Biochemist: The target is a bacterial VOC family protein: MAHLVTSIAHIGIRVHDLTRAEAFYALLGFEHVMGPVGPEPVAIISHPAGIEINLVLNAPAADTPNVLMDVPVKKPGITHFALRVTDLEAVQALLEGAGVTVTEGPINFPNGGRAFFVRDPDGNVVELNWAPKAAS

The starting minibinder is: MKRKMSEETKEDLRRLLKLAKTGKDGDMEPVDLIHRIAKNYLGMEYLSLKALKKASKAGFTTIEGLKKFAEFMEKRKKEE

The two are predicted to dock like this:
Amino acid sequence: MAHLVTSIAHIGIRVHDLTRAEAFYALLGFEHVMGPVGPEPVAIISHPAGIEINLVLNAPAADTPNVLMDVPVKKPGITHFALRVTDLEAVQALLEGAGVTVTEGPINFPNGGRAFFVRDPDGNVVELNWAPKAAS
Amino acid sequence: MKRKMSEETKEDLRRLLKLAKTGKDGDMEPVDLIHRIAKNYLGMEYLSLKALKKASKAGFTTIEGLKKFAEFMEKRKKEE
């Protein structure tokens, strides 16, 4: 039976500076694909594993905080996205070596998975996630 | 599964440690060593030298960061 929904097409995040955001995501293997285009505007970056991020460039001055994660009152919203990785310690070492701070973790989950969290340069929360080989 | 560290990777690590300590090692740039180690030993086939140079120009590759990466690699070497 075919499903009407088949996959995630992309994640959209707002950033203040295209060059800085692209440099950060390049550490994780993302490359520029297209843009900026359109009225926002938007630039598109892609990972060869099939992951697409839309960088929305209509944020005001860089002093704008993360309105969900950097406020005292918890509100509904998308708090983060997670990228599956093959070697969690190697990715952590690469990011820390590049001056990126681990903001939470590493965390061990009961099922053997592991993760840690960082911020991109604009304060968007990114989880790096390792899982044991899944049974299908 | 982690790859076994080749003699080439051990030499790249030794040069990276020297760069982190003294600030130079011939004409080799730190990003070249990081790229070779990440690709050849850590299996990061997607990480290109172009991407690392872009990150370095944006300020993501620092002396403190080189030391942390080298310390991680020394730990992996000892675990062999």
């Amino acid at each position: 039976m075919a499903h009407l929904v088949t996959s995630i097409a992309h994640i959209g995040i707002r950033v203040h500076d295209l060059t800085r955001a692209e440099a950060f995501y390049a550490l994780l293997g993302f490359e520029h694909v297209m843009g900026p285009v359109g009225p926002e505007p938007v630039a598109i970056i892609s990972h060869p594993a099939g992951i697409e991020i839309n960088l929305v460039l209509n944020a005001p001055a860089a002093d704008t905080p993360n309105v969900l994660m950097d406020v005292p009152v918890k509100k509904p919203g998308i708090t983060h996205f997670a990228l599956r990785v093959t070697d969690l310690e190697a990715v952590q070492a690469l990011l820390e070596g590049a001056g990126v701070t681990v903001t939470e973790g590493p965390i061990n989950f009961p099922n053997g998975g592991r993760a840690f969290f960082v911020r991109d340069p604009d304060g968007n929360v990114v989880e790096l996630n390792w899982a044991p080989k899944a049974a299908s | 599964m982690k790859r076994k560290m080749s003699e080439e990777t051990k030499e790249d690590l030794r040069r990276l440690l020297k760069l982190a300590k003294t600030g130079k090692d011939g004409d080799m740039e730190p990003v070249d060593l990081i790229h070779r180690i990440a690709k050849n030993y850590l299996g990061m086939e997607y990480l290109s030298l172009k991407a690392l140079k872009k990150a370095s120009k944006a300020g993501f590759t620092t002396i403190e960061g080189l030391k942390k990466f080298a310390e991680f690699m020394e730990k992996r070497k000892k675990e062999e």

Structural biologist: Every structure and binding outcome here comes from prediction, and none from measurement.

Biochemist: The first round is L52R, in the binder's third helix. What happens?

Structural biologist: The starting design has no reliable placement on the target, so L52 has no contacts to assign. Predicted affinity falls. The placement stays uncertain, leaving the cause unclear, and the start remains the working design.

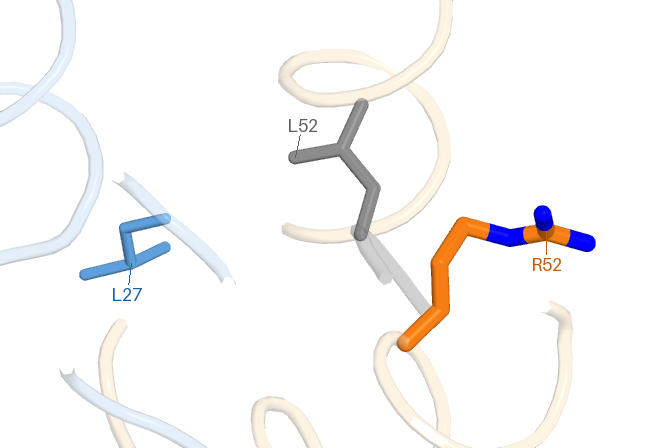
Binder edit L52R near target L27, with the old side chain gray, the new one orange and target residues blue. Throughout, dashed lines are the polar contacts of just the one model drawn; only those that persist from model to model count as bonds in the text.

Biochemist: What about L42Y, in the second helix?

Structural biologist: That leucine's partners are also unknown. The calculation disfavors the edit, again without a dependable complex to interpret, so L42 stays.

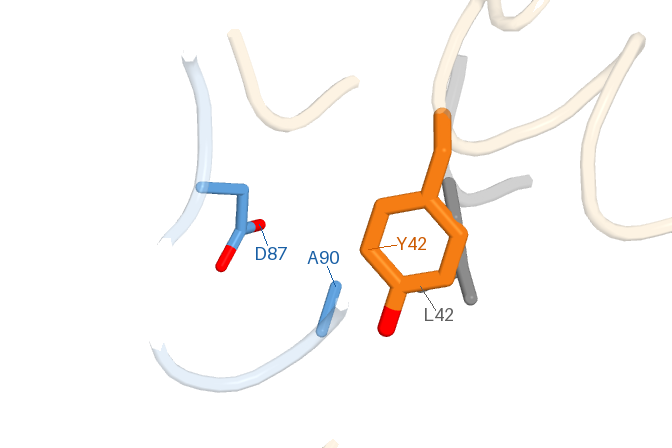
Binder edit L42Y with target D87 and A90.

Biochemist: And F72R, in the fourth helix?

Structural biologist: F72 has no assignable contacts either. Predicted affinity drops, the docking remains unresolved, and phenylalanine is retained.

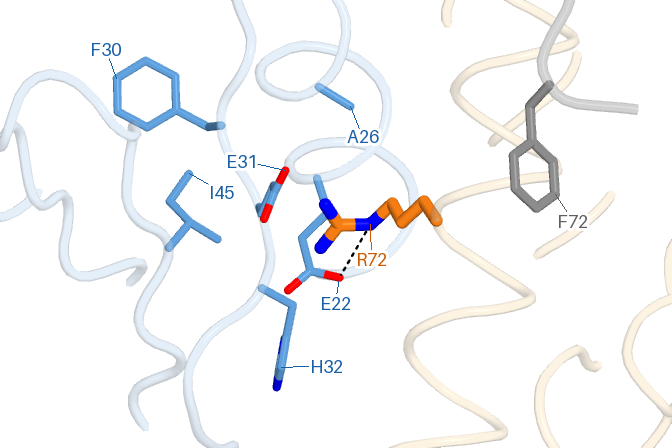
F72R, with the old binder overlaid on the new pose, near target E22, A26, F30 and E31.

Biochemist: How does the loop pair M44I/F60W fare?

Structural biologist: Neither original residue can be placed against the target. The pair is disfavored by the calculation and dropped. No trustworthy interface emerges, and the two effects cannot be separated.

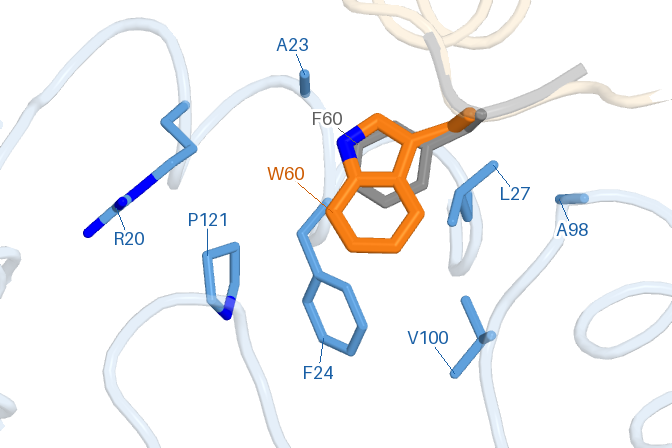
Binder edit F60W with target A23, F24, L27, A98 and V100.

Biochemist: What about the loop neighbors F60Y/T61F?

Structural biologist: Both start without defined partners. Predicted affinity rises sharply, and this becomes the working design. The binder now docks convincingly: its Y60 lies against target A23, F24, L27, A98 and V100, while its F61 meets target L27, L94, G97 and A98 and forms a backbone-to-backbone hydrogen bond with A98. The rings probably bury a hydrophobic patch spanning the target's helices, though this round cannot divide the credit.

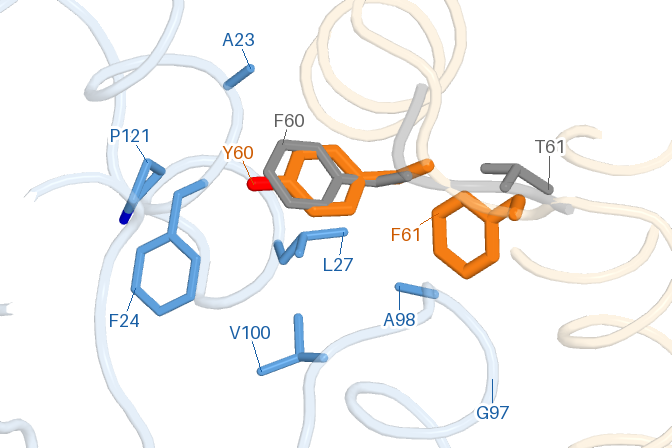
Binder edits F60Y/T61F with target A23, F24, L27, G97, A98 and V100.

Biochemist: Next is Y46E, in a loop.

Structural biologist: Y46 rests against target H47 and P48. Predicted affinity is essentially unchanged, so tyrosine stays. Glutamate keeps those partners, reaches target G29 and hydrogen-bonds to H47, which may offset losing the ring.

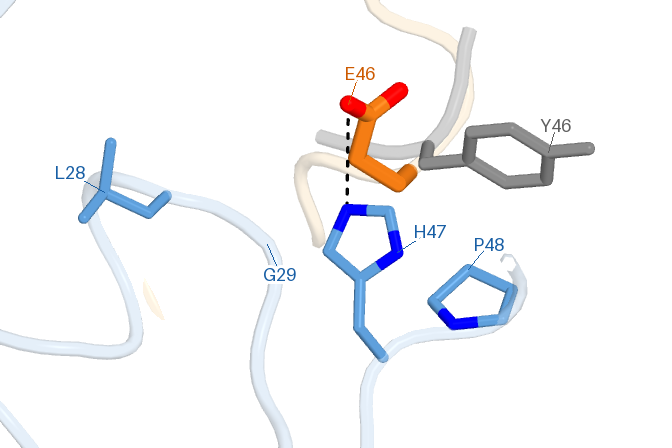
Binder edit Y46E with target L28, G29, H47 and P48.

Biochemist: What does A55L/R76N do?

Structural biologist: A55, in the third helix, touches target L27, and R76, in the fourth, forms a salt bridge with target D87. The pair is predicted to destabilize the complex greatly and is discarded. L55 reaches target A23 and L27, but N76 has no lasting partner. Binder R3 takes over the D87 bridge, while binder K54 loses its bridge to target E22. Crowding at 55 or lost charge at 76 could be responsible.

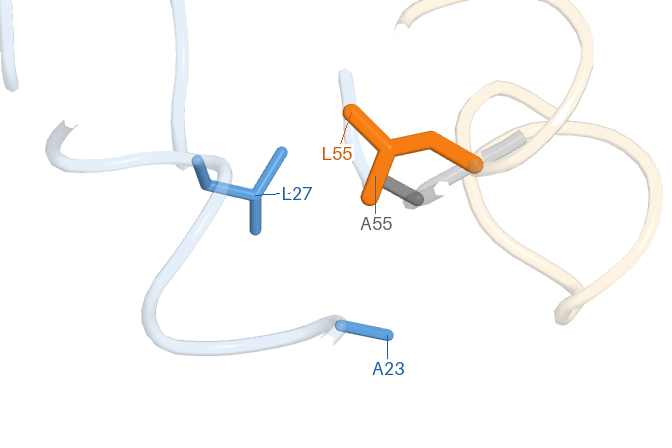
Binder edit A55L with target A23 and L27.

Biochemist: And Y46V/F61H?

Structural biologist: Y46 contacts target H47 and P48, and F61 covers target L27, L94, G97 and A98. The calculation strongly disfavors the pair, so both originals stay. V46 keeps only P48, and H61 only A98, backbone hydrogen bond included. Binder M44 also leaves target A90 and V91. Both edits shed nonpolar contact, so either might contribute.

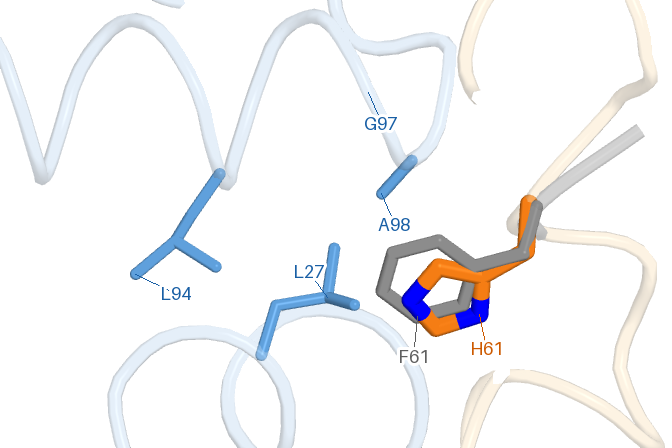
Binder edit F61H with target L27, L94, G97 and A98.

Biochemist: What about M73I, in the fourth helix?

Structural biologist: M73 has no persistent contact with the target. Predicted affinity rises, and I73 joins the working design. Isoleucine has none either, so contacts do not explain the gain.

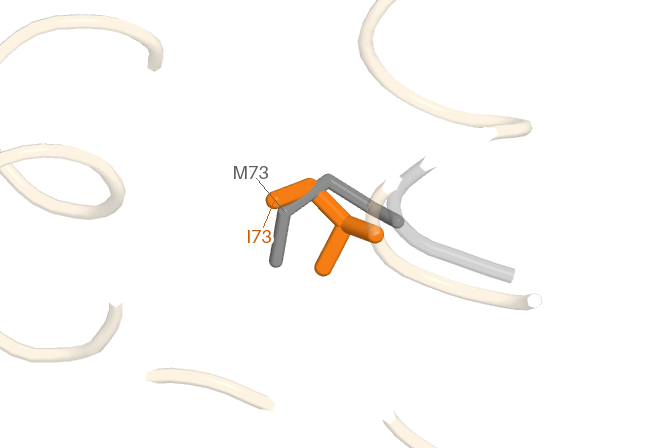
Binder edit M73I, with no target residue near enough to draw.

Biochemist: How does M44R fare?

Structural biologist: This loop methionine nestles against target A90, V91 and L94. Predicted affinity falls steeply, so M44 stays. Arginine finds no stable partner, binder L42 loses target A90, and binder Y46 loses target H47 and P48. A charge probably suits this nonpolar helix face poorly.

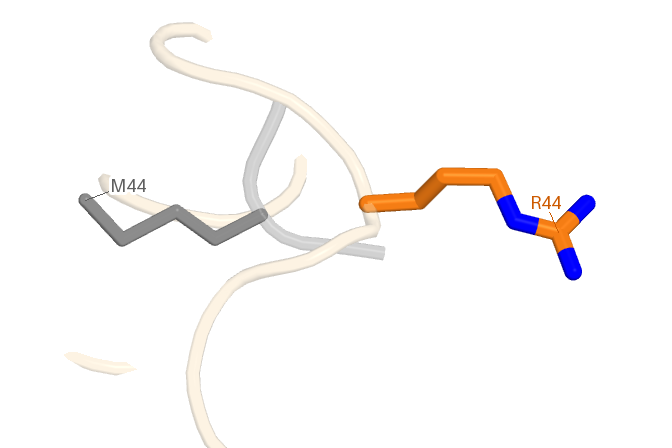
M44R, with the old binder overlaid on the new pose and no target residue near enough to draw.

Biochemist: And F72Y?

Structural biologist: In the working design, F72 lies along target E89, A90 and A93. The calculation shows no real preference, and F72 remains. Tyrosine touches the same residues, suggesting that the ring does the work and the hydroxyl adds little.

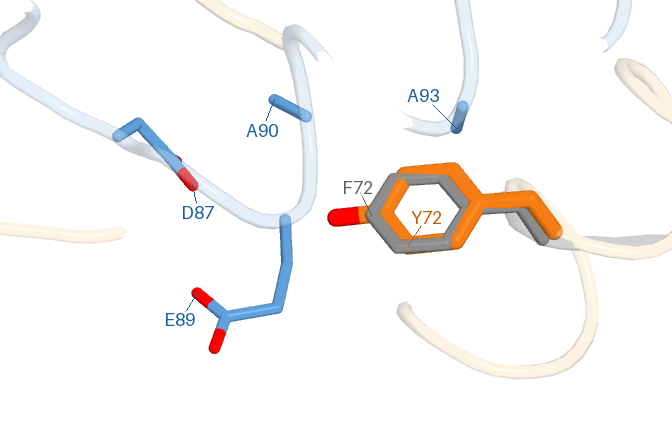
Binder edit F72Y with target D87, E89, A90 and A93.

Biochemist: What happens with F61I?

Structural biologist: F61 spans target L27, L94, G97 and A98, with its backbone bonded to A98. The edit is predicted to destabilize the complex severely and is dropped. Isoleucine holds no consistent contact. Hydrophobicity alone seems insufficient, perhaps because a shorter, beta-branched side chain cannot reach as the flat ring does.

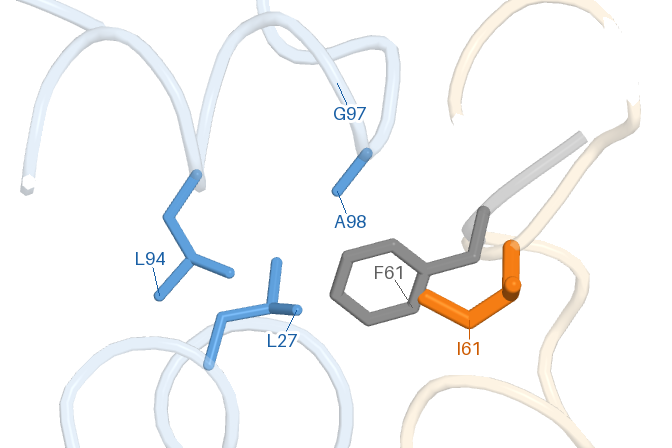
Binder edit F61I with target L27, L94, G97 and A98.

Biochemist: Next is L66V, in the fourth helix.

Structural biologist: L66 only grazes target G97. The edit is favored by the calculation and enters the working design. Valine also just brushes G97, but contacts shift elsewhere. Binder Y46 gains target L28 and G29, and binder S48 settles against target E31, while binder K54 loses target E22 and A23, and binder A55 loses target L27. The smaller side chain may let the binder seat differently.

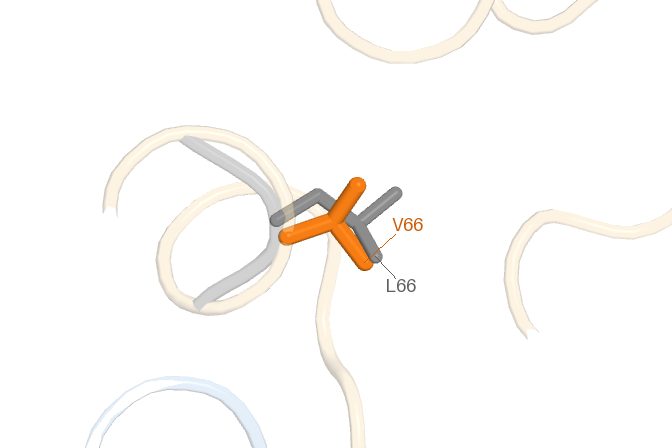
Binder edit L66V, with no target residue near enough to draw.

Biochemist: What about Y60F?

Structural biologist: Y60 sits among target A23, F24, L27, A98 and V100. Predicted affinity falls, so tyrosine stays. Phenylalanine keeps those neighbors, but the packing that binder Y46 and S48 just gained disappears. The hydroxyl appears to matter, though the local contacts do not show why.

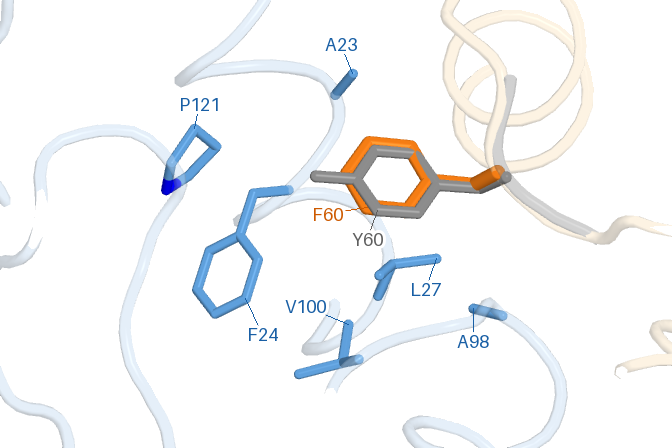
Binder edit Y60F with target A23, F24, L27, A98 and V100.

Biochemist: And the loop edits L47F/S48Y?

Structural biologist: L47 touches target L94, while S48 contacts and hydrogen-bonds to target E31. The pair is heavily disfavored by the calculation and set aside. F47 still meets L94, and Y48 touches target E31 and P48 without the hydrogen bond. Binder Y46 loses target L28 and G29. Added bulk or the missing bond may be the cause, but neither edit is isolated.

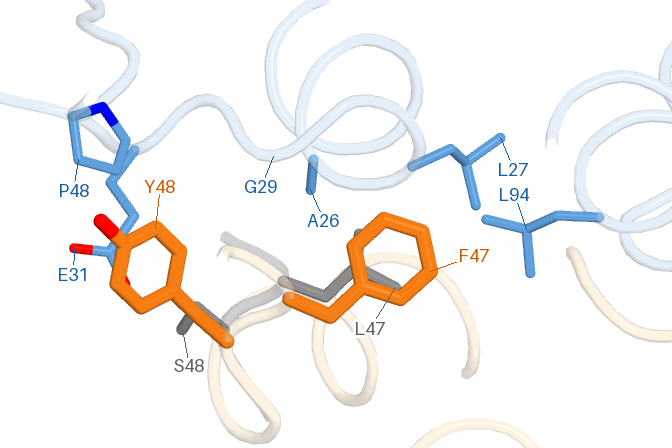
Binder edits L47F/S48Y with target E31, P48 and L94.

Biochemist: How does S48H/F61V do?

Structural biologist: S48 bonds to target E31, and F61 bridges target L27 and the helix carrying L94 and A98. Predicted affinity plunges, and neither edit is kept. H48 preserves a hydrogen bond to E31, whereas V61 merely skims target G97 and A98. The missing ring is the likelier cause, though a paired edit cannot establish that.

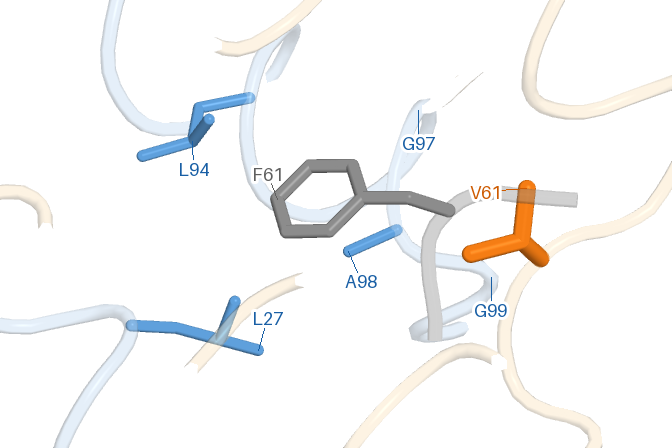
F61V from the binder pair S48H/F61V, with target L27, L94, G97 and A98.

Biochemist: And F61V alone?

Structural biologist: F61 starts with the same packing and backbone bond. The edit is predicted to destabilize the complex greatly, so F61 stays. Valine has no sustained target contact, echoing isoleucine. This edit suffices for a large loss, although the effect of S48H alone remains unknown.

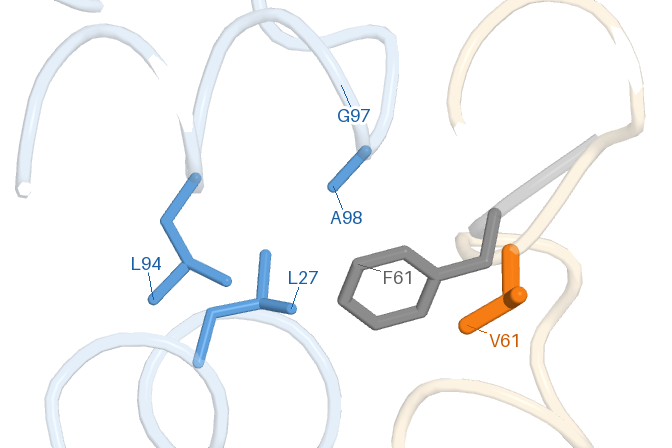
Binder edit F61V with target L27, L94, G97 and A98.

Biochemist: What about G65R, in the fourth helix?

Structural biologist: G65 makes glancing contact with target E96 and G97. The calculation disfavors the edit, and glycine remains. Arginine lies against target G97 and G99, but binder S48 loses its hydrogen bond to target E31, and binder Y46 loses target L28 and G29. A long side chain here may nudge the binder out of position.

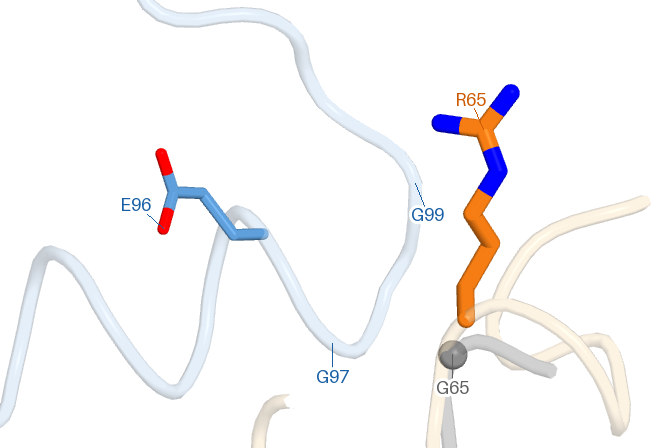
Binder edit G65R with target E96, G97 and G99.

Biochemist: And F61H by itself?

Structural biologist: F61 again covers target L27, L94, G97 and A98. Predicted affinity falls, though less drastically than with valine, and the edit is dropped. Histidine retains the A98 contact and backbone hydrogen bond but loses the other partners. Its flat ring may preserve the loop's shape while being too small and polar to cover the patch.

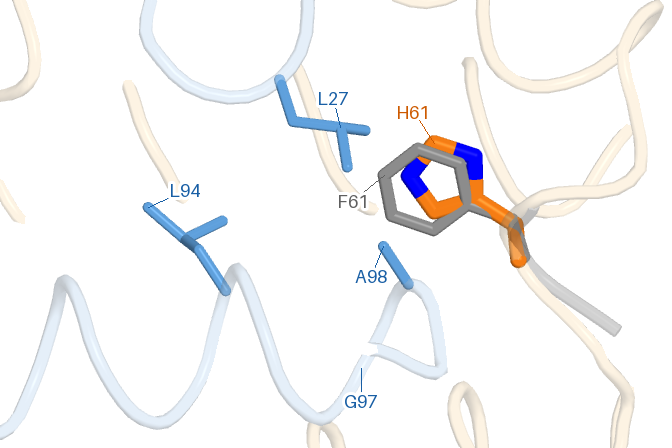
Binder edit F61H with target L27, L94, G97 and A98.

Biochemist: Which design comes out best overall?

Structural biologist: The one carrying F60Y/T61F/L66V/M73I, with a confidently modelled interface and predicted affinity far above the start: MKRKMSEETKEDLRRLLKLAKTGKDGDMEPVDLIHRIAKNYLGMEYLSLKALKKASKAGYFTIEGVKKFAEFIEKRKKEE

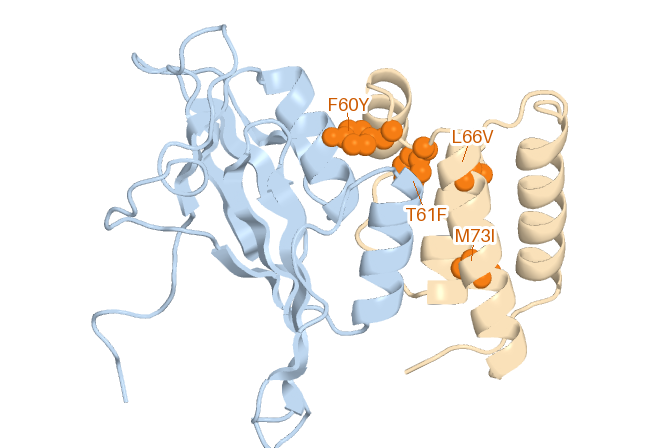
The whole final complex, with the target pale blue, the binder pale orange and side chains that differ from the start as orange spheres.

Biochemist: So what does this target want from a binder?

Structural biologist: The predictions favor aromatic cover for the hydrophobic patch around target A23, F24, L27, L94 and A98. On the binder, that means tyrosine at 60 and phenylalanine at 61, whose backbone bonds to target A98. They also favor nonpolar methionine at 44 against target A90, V91 and L94. Binder L42, L47, F69 and F72 line the same target helix, with tyrosine tolerated at 72, while binder L52 and A55 meet target L27 and A23 respectively.

Around this core, the modelled binder pairs S48 with target E31, R76 with target D87, and Y46 with target H47 and P48, where glutamate does about as well in an earlier working design. Valine at 66 and isoleucine at 73 are favored despite little or no target contact.

The predictions argue against beta-branched residues or histidine at binder position 61, arginine at 44 or 65, and removing the hydroxyl at 60. Extra bulk at 47, 48 or 55 and loss of the charge at 76 are also suspect, but that evidence comes only from paired edits.